Engineer: The target is a DUF3606 domain-containing protein from Alphaproteobacteria. Its sequence is: MSKLKTEERQDLSESKFALPEERKYPVEDKAHARNAKARAAQQEKVGNLSTADRKKVDAKADKVLGGK

The starting design is a minibinder of 94 residues: SISKEKARKALEASIELIANLYKEYGIEVDESKSMEDLLKLIEEKYEKARENKELGSKLDEVLLDFLENMGYPEGDADEKGIPAMVDVNKIINQ

Predicted complex (target, then binder):
């Protein structure tokens, strides 16, 4: 199901994205939060994501991962 | 048009992320393999990998990153992502 990009992604509130204004890096659950951190680190490394935005992704994802 | 160096970095990043996702979900990955061999393994096991919906959703995000980095139209990451990686690999190794 590649649906997160399509209807399911469109239905996610902005608060479920680590970069809400751009609707990028879904962090709606812990599995996606872990994925977002790994993706953001790689996008920073290849020069497609600023360090500031990578840190925002990390902070938002960490709240999801630490909220037991 | 994207430079060959940036395309290589993006391809290698995507291969690494997908291989790690396969490992996270119990698909064997031989870490000693070359990037080219890893891509072949990713391609071979892709349909099996997508049988797990959570893994499929995480793979979609990695493939969307790759398609965006290469300037492909957004959409259909599950159908177009791996073929695009294979095409880019052929181009950068010419």

Where do they meet?

Analyst: Binder helices 1 and 3 lie against the target helix carrying A31, H32, N35, A38, R39, Q42 and Q43. Target R9, K24 and R34 add positive charge to the site. All the structures and outcomes here are predictions, with no binding measurements behind them. Each mutant is made from the incumbent, the best design so far, and takes its place only by ranking higher.

Engineer: What happens with L17R + Y25R + E68H?

Analyst: Computed binding goes down sharply. Binder L17 originally rests against target A38, R39 and Q42, Y25 grazes target A31, and E68 forms a salt bridge with target K24. The mutant has no reliable placement. Making the binder more positive may be costly against this basic surface, but the replacements cannot be judged separately.

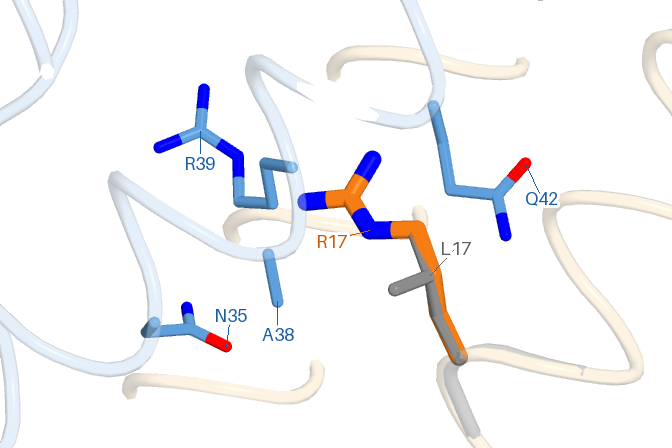
L17R is overlaid on the earlier pose near target N35, A38, R39 and Q42, with the old side chain gray, the new one orange and target residues blue. Dashes in these pictures mark polar contacts in a single prediction; a bond that most other predictions lack is treated as absent in the text.

Engineer: And E54R, on helix 3?

Analyst: It ranks far lower. The binder's glutamate sits against target A31, whereas arginine leaves the docking uncertain. Repulsion from nearby basic residues is one possible contribution.

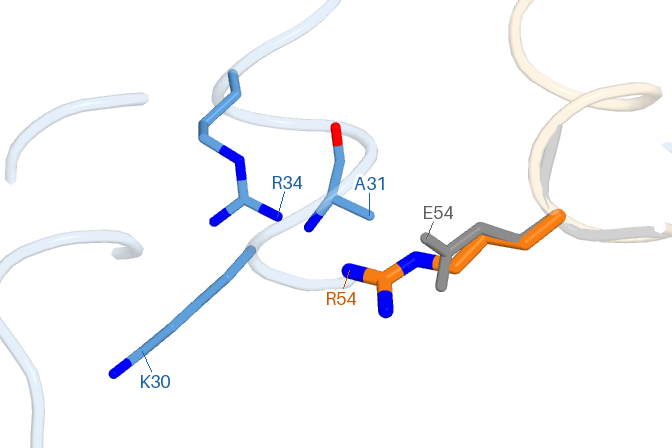
E54R is overlaid on the earlier pose beside target K30, A31 and R34.

Engineer: What does K58A do, a turn further along?

Analyst: It is expected to hurt badly. Binder K58 lies against target A31 and N35 and hydrogen-bonds to the A31 backbone, while its own backbone bonds to N35. Alanine yields no dependable complex, probably because a methyl group covers too little of that surface.

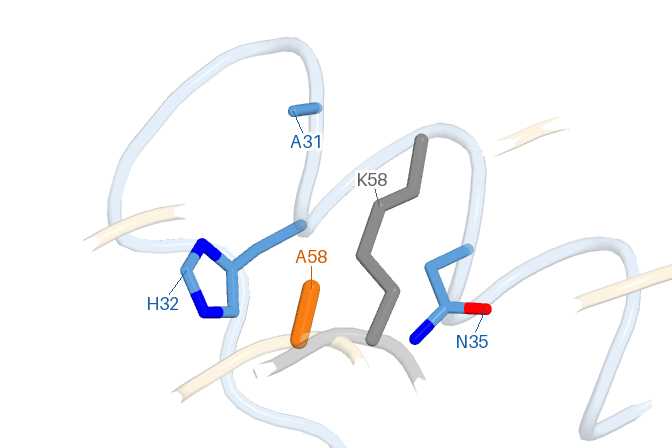
K58A appears with target A31, H32 and N35.

Engineer: How does E54S fare?

Analyst: The modelled interaction gets much weaker. The glutamate that meets target A31 is gone, and the binder's placement becomes doubtful. Serine is small and neutral, so added positive charge cannot explain both results at this position.

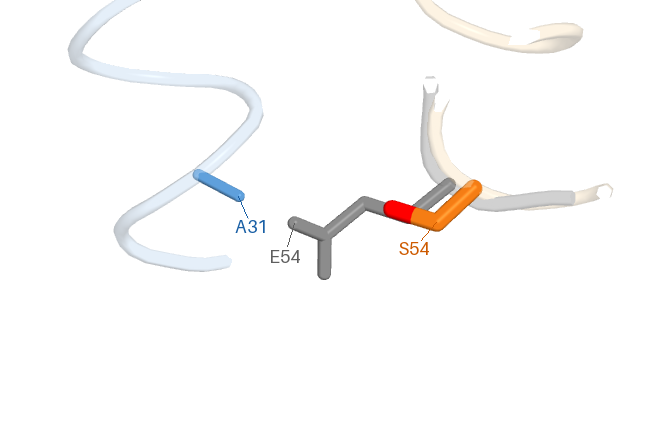
E54S is shown beside target A31.

Engineer: What about L21Q + L64V + E68M?

Analyst: That set is predicted to destabilize the complex greatly. Binder L21 and L64 only brush target N35 and K5, respectively, while E68 pairs with target K24. Methionine cannot keep that salt bridge, a plausible cost, though no trustworthy structure emerges and any of the replacements could contribute.

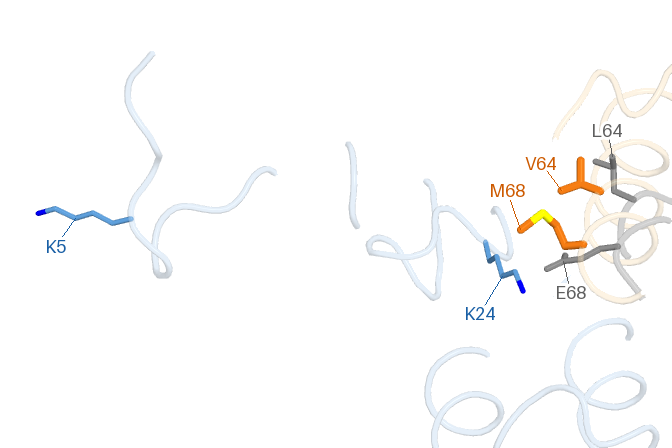
E68M and L64V appear with target K5 and K24.

Engineer: And L17I + Y25N + K58A?

Analyst: This mutant ranks far lower, with no settled binding mode. It alters the leucine against target A38, R39 and Q42, the tyrosine skimming target A31, and the lysine over target A31 and N35. K58A is very costly alone, so this says little about the other two.

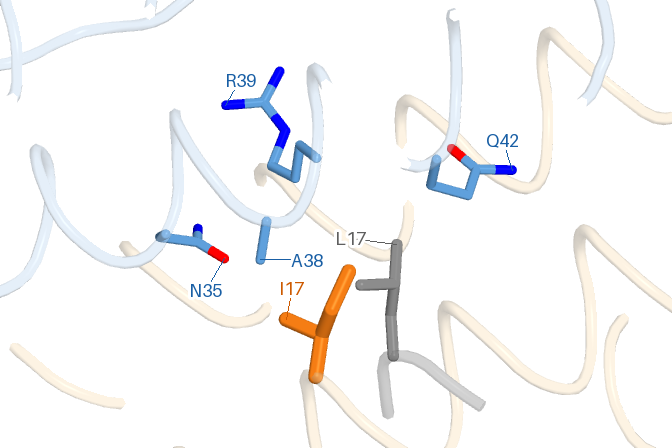
L17I is shown among target N35, A38, R39 and Q42.

Engineer: What comes of G75Y, in a binder loop?

Analyst: Computed binding drops steeply. Glycine's faint contact with target K5 gives way to a faint tyrosine contact with target K3, and the binder shifts. The loop may need glycine's flexibility or small size.

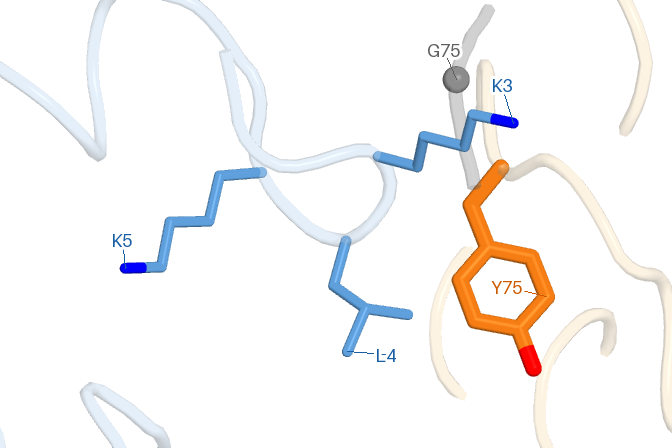
G75Y appears near target K3, L4 and K5.

Engineer: How about R50K, on helix 2?

Analyst: It is expected to hurt. Neither side chain has a lasting contact with the target, yet binder E61 loses its salt bridge to target R9. The effect looks indirect, and the contacts do not reveal its route.

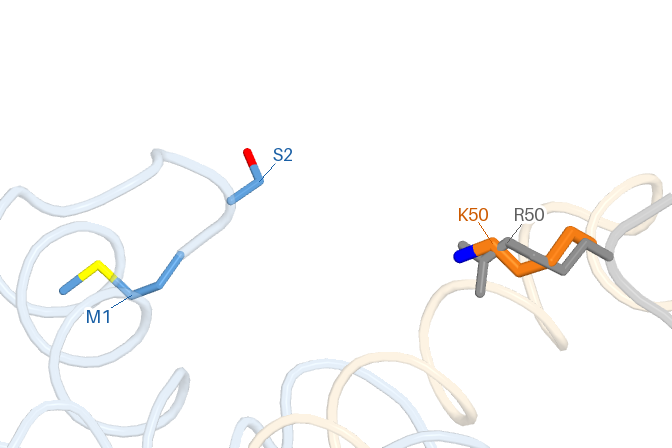
R50K is shown with target M1 and S2.

Engineer: What does D60Y do on helix 3?

Analyst: The modelled interaction gets much stronger, and this mutant replaces the start as the incumbent. Aspartate has no consistent partner, but tyrosine rests on target K5 and hydrogen-bonds to target T6. Binder L64 also settles against target R9. The longer side chain seems to extend the interface to a target loop that aspartate cannot reach.

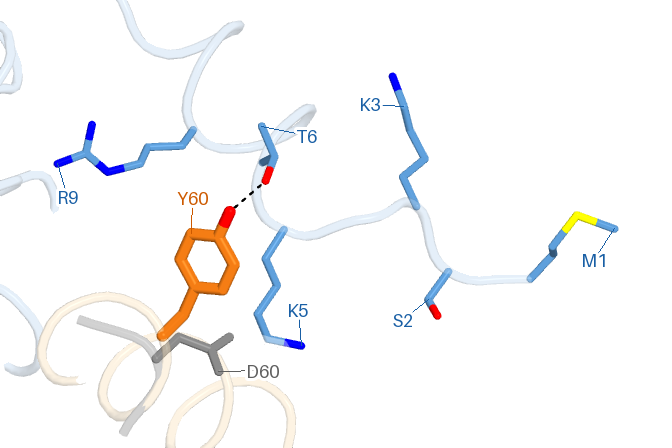
D60Y appears with target M1, S2, K3, K5, T6 and R9.

Engineer: With Y60 carried forward, what about E54I?

Analyst: It is predicted to destabilize the complex severely. Glutamate's contact with target A31 gives way to an uncertain arrangement. Basic, small polar and hydrophobic replacements all lose here, suggesting that glutamate's particular shape or charge matters.

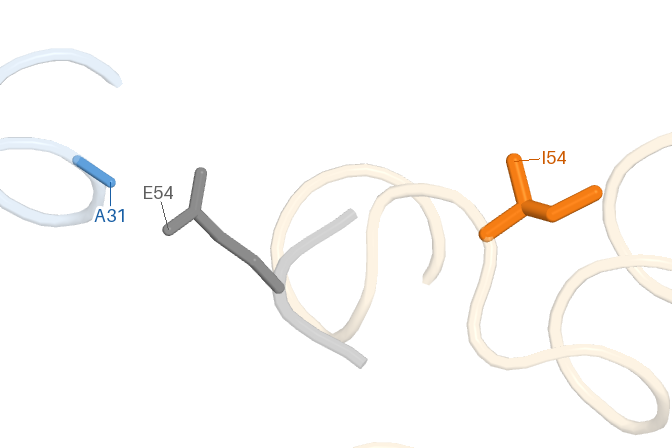
E54I is overlaid on the earlier pose beside target A31.

Engineer: And K6Y, on helix 1?

Analyst: It ranks far lower. Lysine only grazes target N48 in the incumbent, while tyrosine hydrogen-bonds to it and lies against both N48 and V46. However, the binder moves, and its K58 loses the bond to the target's A31 backbone. The local gain apparently costs a better fit elsewhere.

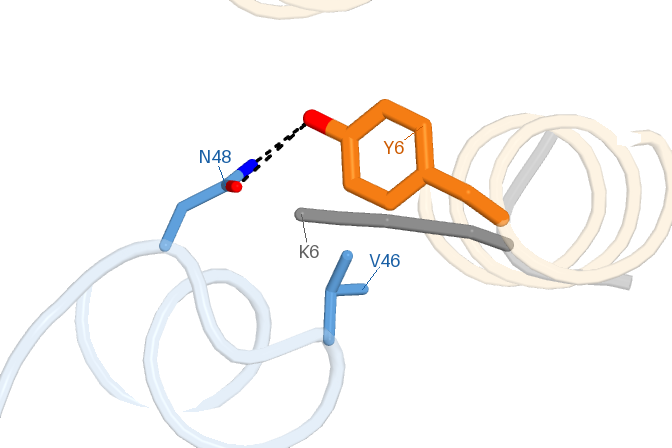
K6Y is shown with target V46 and N48.

Engineer: How does Y60E compare?

Analyst: Computed binding goes down. Glutamate lies against target T6 and hydrogen-bonds to its side chain and backbone, but gives up tyrosine's contact with target K5. In this setting the ring's packing may be worth more, and Y60 stays.

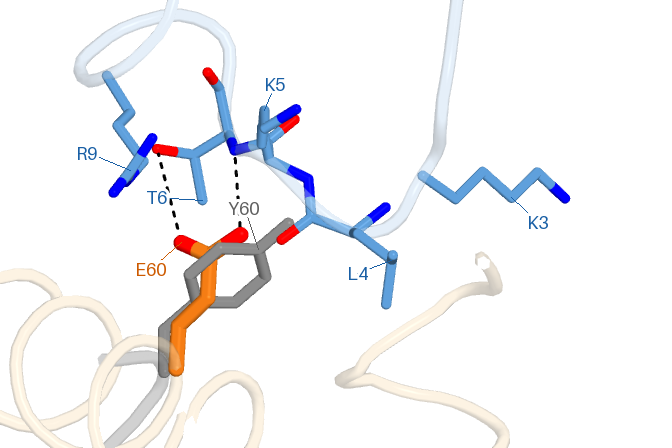
Y60E appears with target K3, L4, K5, T6 and R9.

Engineer: What about A13S + V62Q + D65S?

Analyst: Together they are expected to hurt greatly. In the incumbent, binder A13 meets target Q42, V62 leans on target R39, and D65 forms a salt bridge with R39 while touching target Q43. The mutant cannot be placed reliably. Disturbing both packing and charge pairing around R39 is a likely cause, though no replacement is isolated.

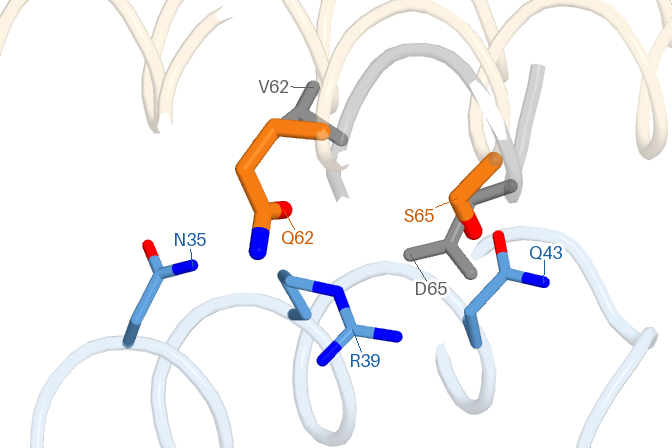
D65S and V62Q are overlaid on the earlier pose near target N35, R39 and Q43.

Engineer: And L17V?

Analyst: The modelled interaction gets far weaker, and the docking is unresolved. Leucine spans target A38, R39 and Q42. Valine is shorter and branches next to the backbone, so it may both fall short of them and suit helix 1 less well.

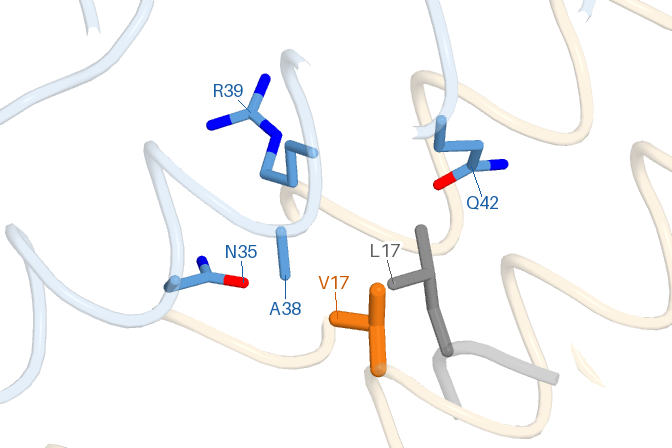
L17V is shown with target N35, A38, R39 and Q42.

Engineer: What does A13N do, a turn away?

Analyst: It ranks much lower. Alanine fits against target Q42, while asparagine gives no credible arrangement. There may be too little room for a larger, polar group.

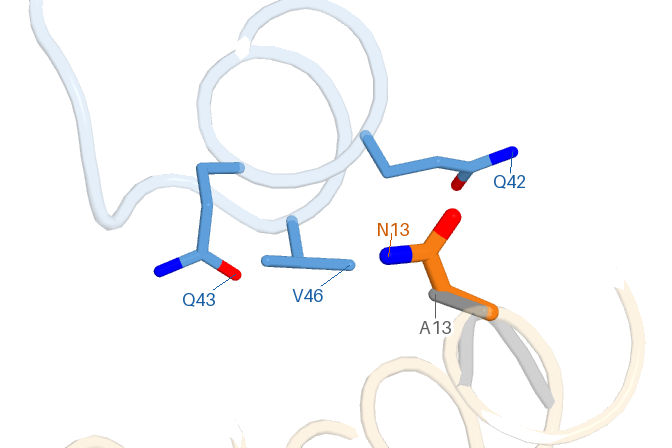
A13N is overlaid on the earlier pose beside target Q42, Q43 and V46.

Engineer: How about K58L?

Analyst: Computed binding goes up, so L58 joins Y60 in the incumbent. Leucine loses the hydrogen bond to the target's A31 backbone, but still covers A31 and N35, keeps the backbone bond to N35, and adds contact with H32. It also removes a positive charge beside target R34, although binder E54 now approaches the like-charged target D29. Alanine removes that positive charge too and fares badly, so hydrophobic bulk probably matters.

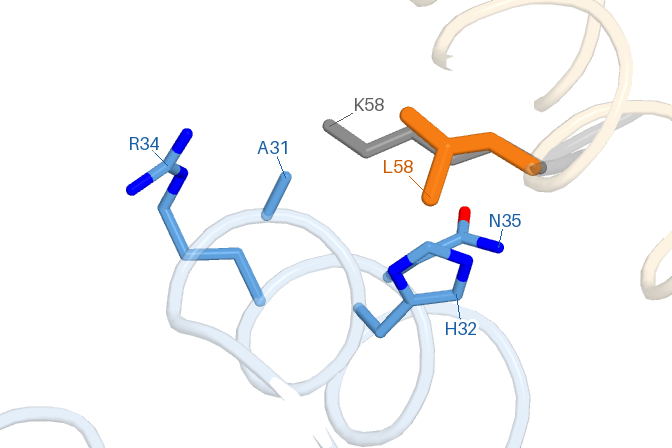
K58L appears with target A31, H32, R34 and N35.

Engineer: What happens with A10N + Y60E + D78L?

Analyst: The combination is predicted to stabilize the complex, and all three enter the incumbent. On helix 1, binder position 10 trades a slight touch on target V46 for a hydrogen bond to target N48, which binder N69 releases. Position 60 exchanges packing against target K5 and R9 for packing and an added backbone bond at T6, while binder L64 gains contact with K5. On helix 4, position 78 goes from brushing target K5 to brushing T6. Y60E alone ranks lower in the earlier background, so context seems important, and no single replacement earns the credit.

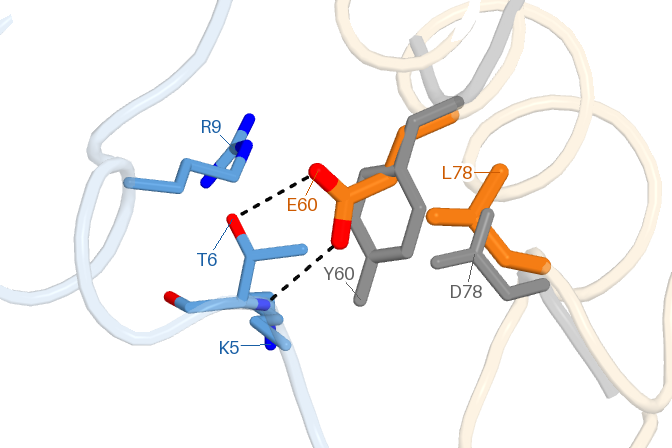
Y60E and D78L are shown with target K5, T6 and R9.

Engineer: And L58A + E61D + V62I?

Analyst: Computed binding falls a long way. Alanine merely grazes target N35, where leucine covers A31, H32 and N35. Binder D61 keeps the salt bridge to target R9 and adds one to K5, but loses the R39 bridge and the P26 contact. Both D61 and I62 still touch R39. Elsewhere, binder S57 gains a bond to target K5 and E54 leaves target D29, but E60 loses its bonds to target T6. Shortening positions 58 and 61 plausibly outweighs the gains, though their shares are unknown.

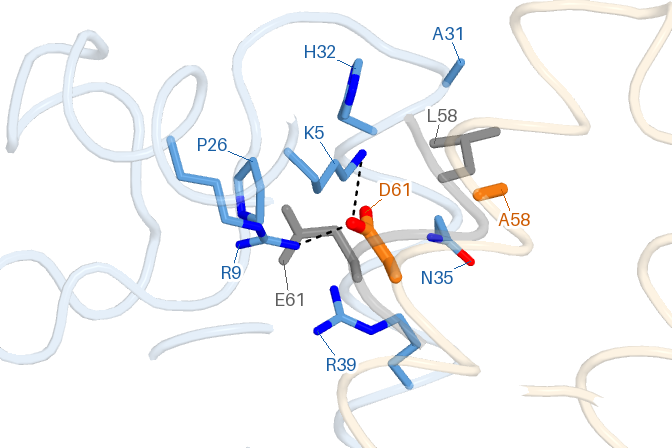
E61D and L58A appear with target K5, R9, P26, A31, H32, N35 and R39.

Engineer: Which design ranks highest overall?

Analyst: The one carrying A10N + K58L + D60E + D78L relative to the start. It ranks far higher than the starting design, and its interface is predicted with confidence. Its sequence is: SISKEKARKNLEASIELIANLYKEYGIEVDESKSMEDLLKLIEEKYEKARENKELGSLLEEVLLDFLENMGYPEGDALEKGIPAMVDVNKIINQ

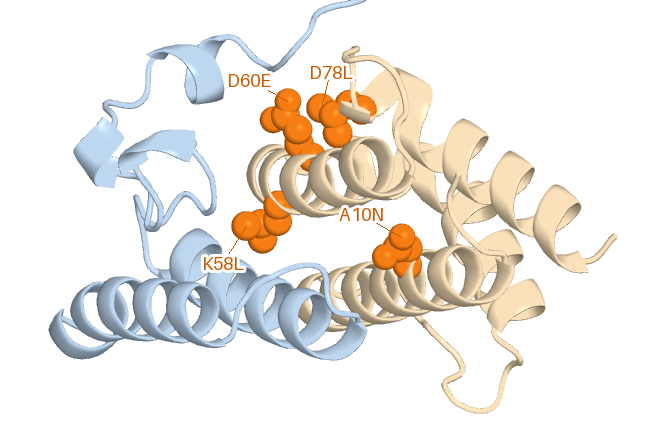
The whole final complex is shown with the target pale blue, the binder pale orange and the side chains that differ from the start as orange spheres.

Engineer: What does this target want from a binder?

Analyst: The predictions favor acidic side chains along helix 3 to meet the target's basic ones: E61 for R9 and R39, D65 for R39, and E68 for K24. They also favor well-fitted nonpolar groups, with binder L17 and V62 against target R39, L58 over target A31, H32 and N35, L64 against target K5 and R9, and a small A13 beside target Q42.

At the edges, the preferred designs reach target T6 from position 60, using tyrosine, or glutamate in the company of N10, L58 and L78. They keep binder K6, R50, E54 and G75, even where direct contact is modest or absent. The predictions argue against shortening L17, cutting position 58 back to alanine, enlarging 13 or 75, stripping acidic partners from the basic surface, and gaining a peripheral contact at the price of shifting the whole binder.